Scientist: The target is the sporulation inhibitor of replication protein SirA, from Virgibacillus: MDAYSIYWIKEEVAAHYFHKSNLLYHFFKDYRNDLSNDILKKQFNYITRSFPESRLISHIKNYYNNAFMLQFNGSQLIIHQKKTYISLHMDEKQLKFRCNSLQDAEEILFPMLRSFHSNLFITGRNVNNFGWISPIITSNHGNQSEQVLYSFL

The starting minibinder is: MADKLRLELTVKDEDGEEFTRDVVFERVEDDGDVYYRAIESDPDDDGTSYFFFIDVDYYDENGNLGLDDIEFALKENNLELLDVDVYPIEEE

Computed backbone of the complex, before any changes:
Amino acid sequence: MDAYSIYWIKEEVAAHYFHKSNLLYHFFKDYRNDLSNDILKKQFNYITRSFPESRLISHIKNYYNNAFMLQFNGSQLIIHQKKTYISLHMDEKQLKFRCNSLQDAEEILFPMLRSFHSNLFITGRNVNNFGWISPIITSNHGNQSEQVLYSFL
Amino acid sequence: MADKLRLELTVKDEDGEEFTRDVVFERVEDDGDVYYRAIESDPDDDGTSYFFFIDVDYYDENGNLGLDDIEFALKENNLELLDVDVYPIEEE
């Protein structure tokens, strides 16, 4: 299974780096590979928001209908639909999940996350995939020009 | 491209005071991407003036790398960028 991390990016940072998603990916990769680096820690804390776990859990319970089976174990959640499942771990500064394909994540997980908040950035931990889960930029409700920026690569 | 860059940044704060700050960036090549990341900063910096990363393919007419990324990071710290001097460090 492929492993991913999801980070919640501050609005100003997301607006600046949304066309430079490869740079964000490399930053998070560097951060994970050097947890004793004080510069990377300060940068990480600056660019990320904390997930409010209790609000996220409430959102999850309200989002999924009876077509899904949810199994909670502390900060871990398993979401089942038919033959597919996604395992999600909820931490303060990231969400971690494993999937067989991102298409499964798109069917089961990403729609719920998009309805929770914008500016969520995904990075592969054992695969070279990354991108934005939803369109970031605009709080503007403009004229139909919603731009989707979450294509991987 | 240089293995390391030392940038001397001339900035102005909210009170209009001008001063300089040094940041050292290291060239990194990973998975076919090349970029620069900050590895040192002026010891008096608060950490929020640390730059995240610079697009390696950008140089302006003065040889300044990643100027828009640097301006963004400075503005987030209430600093205006006035000038950049770039000193490539090619060596081990």

Colleague: All structures and binding changes here are computed predictions, not measurements.

Scientist: The first trial swaps binder Asp55 to His, where the loop aspartate only grazes target Leu23. Is that favourable?

Colleague: Yes, it is predicted to be, and it carries forward. His55 rests against target Leu23, His26 and Phe27 and hydrogen-bonds to target Asp30. The ring probably suits this helical patch by offering both a packing surface and a polar partner.

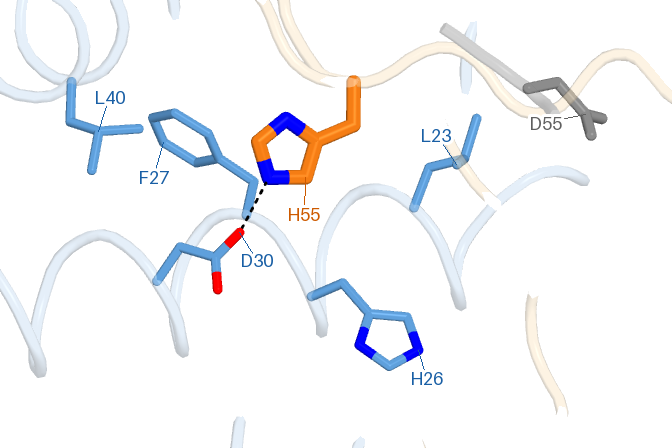
Asp55 to His, with the old binder overlaid on the new pose, shows the old side chain in gray, the new in orange, and target Leu23, His26, Phe27 and Asp30 in blue. Throughout, dashed lines are the polar contacts of just the one model drawn; the discussion ignores those that don't recur across predictions.

Scientist: Binder Glu40, on a strand, brushes target Ile39. What does Glu40 to Leu do to affinity?

Colleague: Predicted affinity hardly moves, so Glu40 stays. Leucine packs against Ile39, but binder Tyr35 loses its hydrogen bond to target Asp30, perhaps cancelling the gain.

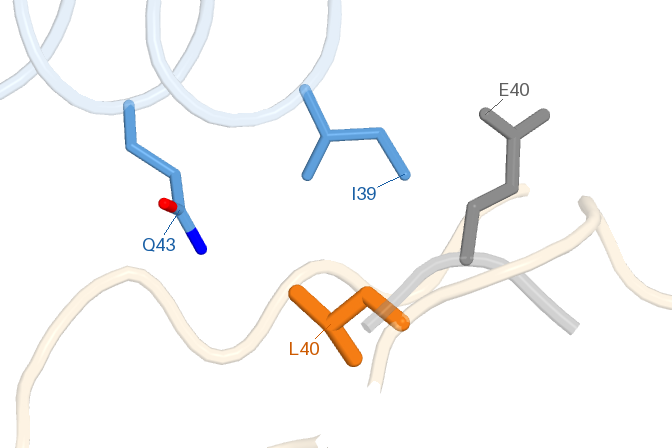
Glu40 to Leu beside target Ile39 and Gln43.

Scientist: In the binder's loops, Asp31 salt-bridges target Lys29, and Ile54 touches target Tyr17 and Ile47. How does Asp31 to Glu with Ile54 to Leu rank?

Colleague: Above the running best in the predictions, so both are kept. Glu31 retains the bridge and adds packing and a hydrogen bond with target Tyr25, while Leu54 adds target Gln43. Longer reach and different branching may each help, but their effects aren't separated.

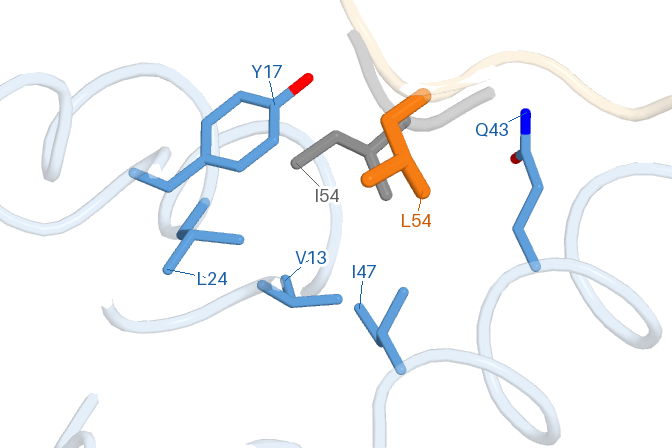
Ile54 to Leu among target Tyr17, Gln43 and Ile47.

Scientist: Binder Arg37 and Asp68 form salt bridges with target Asp30 and Lys20, respectively. Could Arg37 to Met with Asp68 to Tyr cost some grip?

Colleague: Yes, the modelled grip loosens greatly, and both are dropped. Met37 lies against target Leu40, and Tyr68 against target His16. That packing apparently cannot replace the charge pairing.

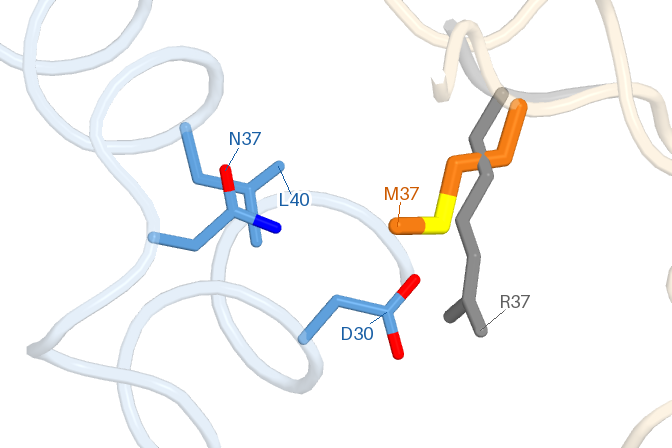
Arg37 to Met near target Asp30 and Leu40.

Scientist: Binder Phe52, in a loop, leans on target Tyr46. Where does Phe52 to Tyr stand?

Colleague: Level with the running best in predicted binding, so it isn't kept. Tyr52 hydrogen-bonds to target Lys42 and packs against it and Gln43, leaving Tyr46 in what looks like an even trade.

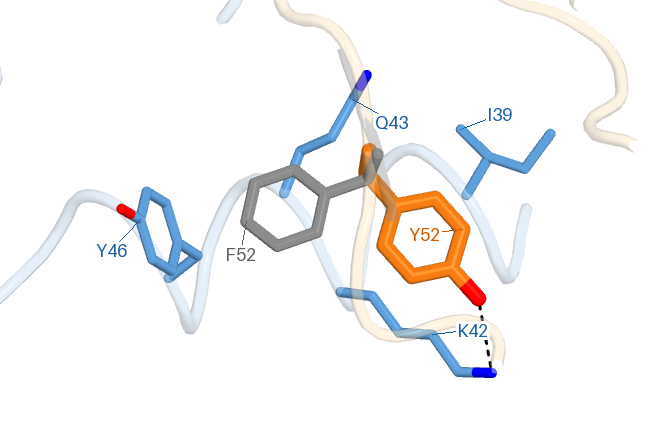
Phe52 to Tyr with target Lys42, Gln43 and Tyr46.

Scientist: Binder Asp30 touches target His26 and bridges to Lys29, while binder Leu54 nestles among target Tyr17, Gln43 and Ile47. Is Asp30 to Gly with Leu54 to Pro favourable?

Colleague: No, predicted binding weakens, and neither stays. Gly30 only skims His26, and Pro54 only skims Gln43. The lost bridge, lost packing or altered backbone flexibility could each contribute.

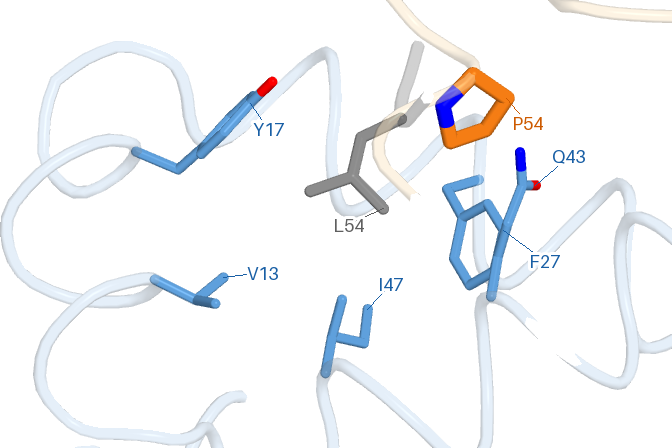
Leu54 to Pro among target Tyr17, Gln43 and Ile47.

Scientist: With binder Asp30 back against target His26 and Lys29, and binder Phe52 on target Tyr46, what does Asp30 to Asn with Phe52 to Ile do?

Colleague: It leaves computed affinity about the same and isn't adopted. Asn30 loses the bridge, but Ile52 contacts target Gln43 and Tyr46, and binder Leu54 gains target Val13. Extra packing may offset the loss.

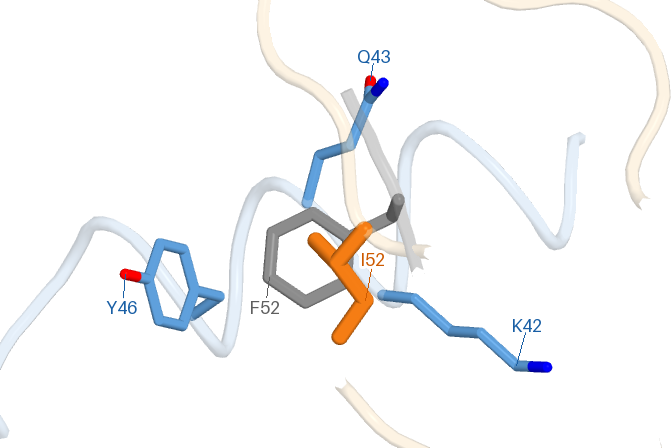
Phe52 to Ile beside target Gln43 and Tyr46.

Scientist: Binder Phe53 makes a backbone hydrogen bond with target Gln43. How does Phe53 to Tyr rank?

Colleague: About equal in the predictions, so Phe53 remains. The bond persists, and the added hydroxyl seems to find no useful partner.

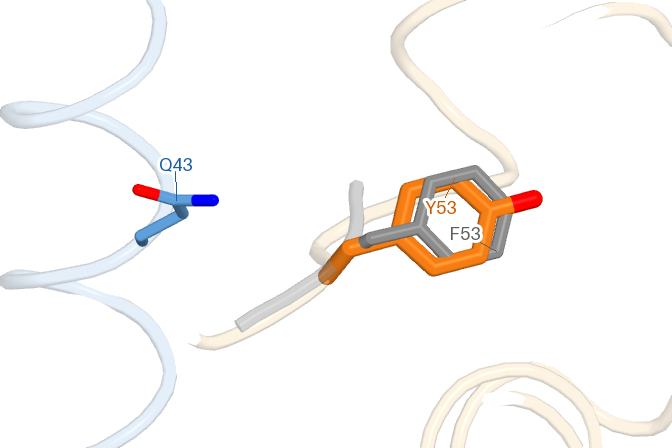
Phe53 to Tyr next to target Gln43.

Scientist: Binder Tyr58, in a loop, has no lasting target contact. Could Tyr58 to Ala loosen the grip?

Colleague: No, the expected grip is much as before, and the running best stands. Alanine makes no lasting contact either, suggesting this position contributes little.

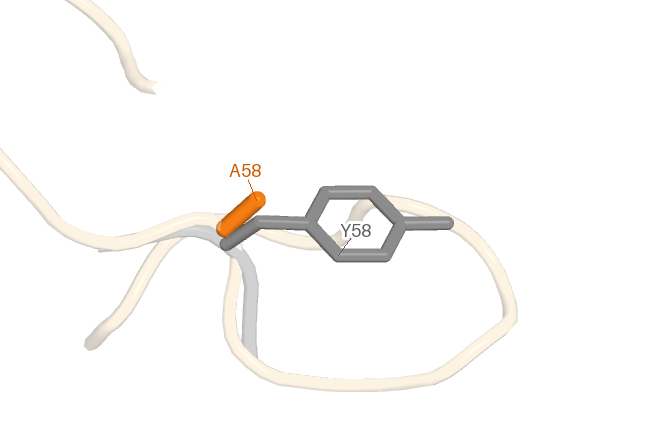
Tyr58 to Ala, with no target residue close enough to draw.

Scientist: Binder Ala38, on a strand, scarcely reaches target Ile39 and Gln43. Where does Ala38 to Val stand?

Colleague: Ahead of the running best in predicted binding, so it carries forward. Val38 packs against Ile39, its extra methyl groups probably closing a small hydrophobic gap.

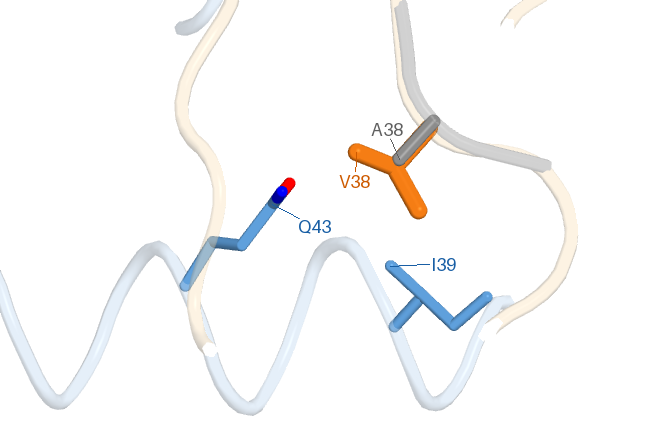
Ala38 to Val beside target Ile39 and Gln43.

Scientist: Binder Glu31 now hydrogen-bonds to target Tyr25 and Asn128 and bridges to Lys29, while binder Glu40 grazes target Ile39. Is Glu31 to Pro with Glu40 to Asn favourable?

Colleague: No, it is predicted to be strongly unfavourable and is discarded. Asn40 still grazes Ile39, but Pro31 holds nothing steadily. Binder Asp30 also loses its salt bridge, and binder Tyr35 its hydrogen bond, though new hydrogen bonds form nearby. Disruption around the loop is plausible, but proline's effect isn't isolated.

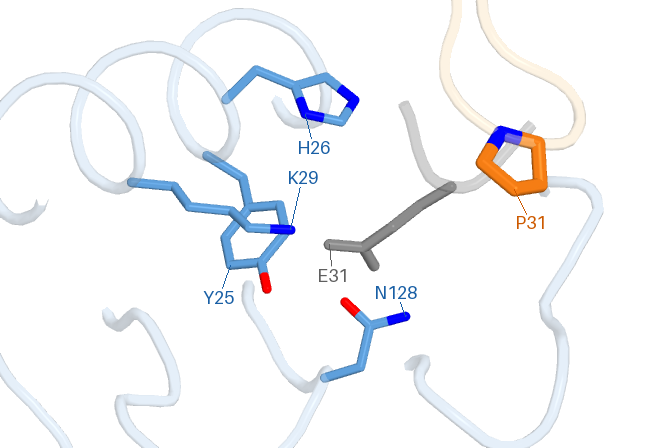
Glu31 to Pro near target Tyr25, Lys29 and Asn128.

Scientist: With binder Glu31 holding those same partners and binder Phe53 bonded to target Gln43, what does Glu31 to Thr with Phe53 to Ser do?

Colleague: It sharply reduces predicted affinity, so neither is kept. Thr31 merely brushes target His26 and Lys29, Ser53 loses its bond, and binder His55 loses a backbone hydrogen bond with target Tyr17. Threonine lacks glutamate's reach and charge, and a ring at position 53 may help shape its loop.

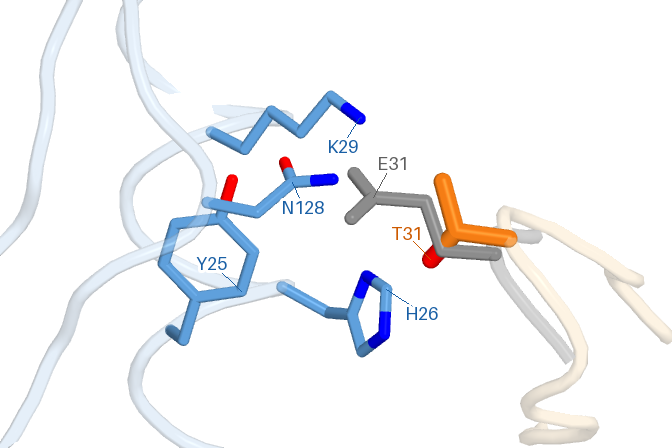
Glu31 to Thr near target Tyr25, His26 and Lys29.

Scientist: Binder Asp33 packs and hydrogen-bonds with target His26, and Phe72 on the binder's helix covers target Glu12, Val13, His16 and Tyr17. How does Asp33 to Glu with Phe72 to Met rank?

Colleague: Below the running best in the predictions, so both are dropped. Glu33 keeps the hydrogen bond but moves its packing to target Asn22, bonding there too. Met72 retains only His16 and Tyr17. Losing the broad ring may hurt, though either swap could be responsible.

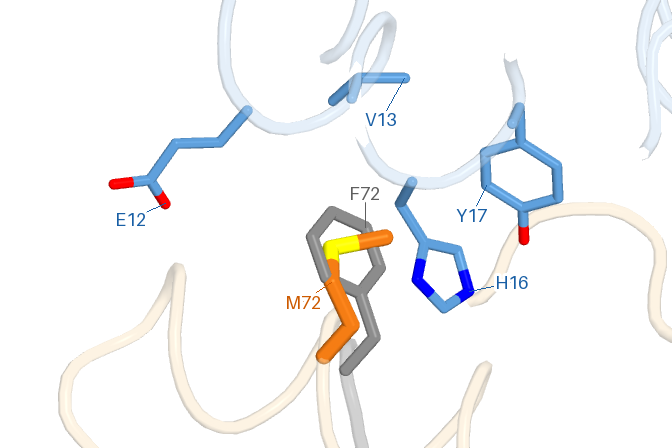
Phe72 to Met with target Glu12, Val13, His16 and Tyr17.

Scientist: Asn77, on that binder helix, has no stable target contact. Could Asn77 to Gln cost any grip?

Colleague: No, the modelled grip is essentially unchanged, and Asn77 stays. Glutamine apparently finds no partner despite its extra length.

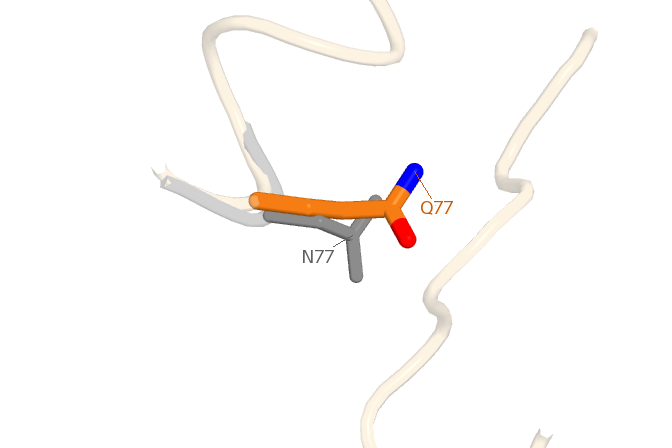
Asn77 to Gln, with no target residue near enough to show.

Scientist: Binder Asp68 pairs with target Lys20. Where does Asp68 to Asn stand?

Colleague: Level in predicted binding, so the running best holds. Asn68 hydrogen-bonds to Lys20, suggesting a neutral polar partner suffices here.

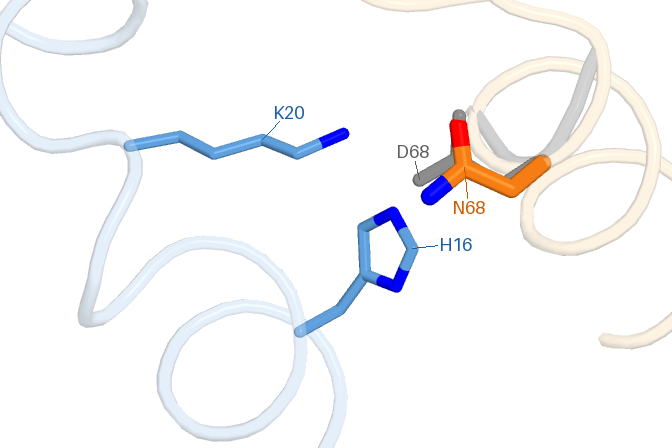
Asp68 to Asn beside target His16 and Lys20.

Scientist: Binder Leu54 contacts target Tyr17, Gln43 and Ile47, while binder Asp69 hydrogen-bonds to target His16 and bridges to Lys20. Is Leu54 to Lys with Asp69 to His favourable?

Colleague: No, computed binding is far weaker, and neither stays. The binder shifts, putting Lys54 against target Leu23 and His69 against target Tyr17 and Lys20. The bridge disappears, as do the backbone bonds of binder Phe53 and His55. Charge in a largely hydrophobic patch and loss of the acid could both contribute.

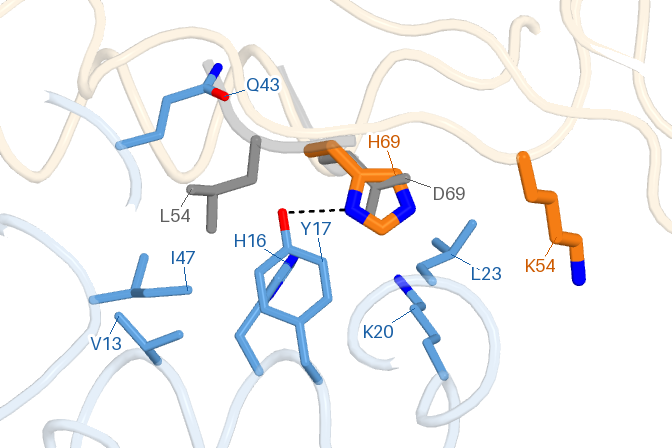
Leu54 to Lys and Asp69 to His among target His16, Tyr17, Lys20, Leu23 and Ile47.

Scientist: Which design is best overall?

Colleague: The one combining Asp31 to Glu, Ala38 to Val, Ile54 to Leu and Asp55 to His, predicted to bind far better than the start: MADKLRLELTVKDEDGEEFTRDVVFERVEDEGDVYYRVIESDPDDDGTSYFFFLHVDYYDENGNLGLDDIEFALKENNLELLDVDVYPIEEE

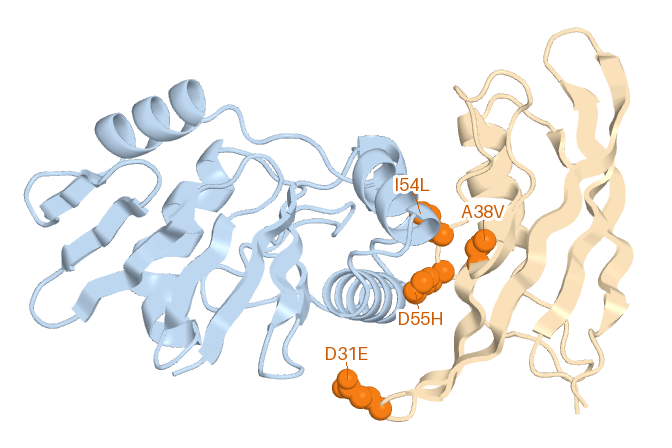
The final complex, with the target pale blue, the binder pale orange and the changed side chains as orange spheres.

Scientist: What does this target want from a binder?

Colleague: The predictions favour close packing supported by polar contacts. That means binder His55 against target His26, Phe27 and Asp30, a small hydrophobic residue like Val38 on target Ile39, an aliphatic one like Leu54 by target Tyr17 and Ile47, and probably an aromatic at binder position 72. They also favour a long acid at binder position 31 for target Tyr25 and Lys29, a base at 37 for target Asp30, and an acid at 69 for target Lys20.

Binder positions 52, 53 and 68 tolerate conservative swaps. The predictions argue against stripping the charges at 31, 37 or 69, putting proline at 31 or 54, placing lysine at 54, or shrinking Phe53 to serine, although each of those warnings rests on paired swaps.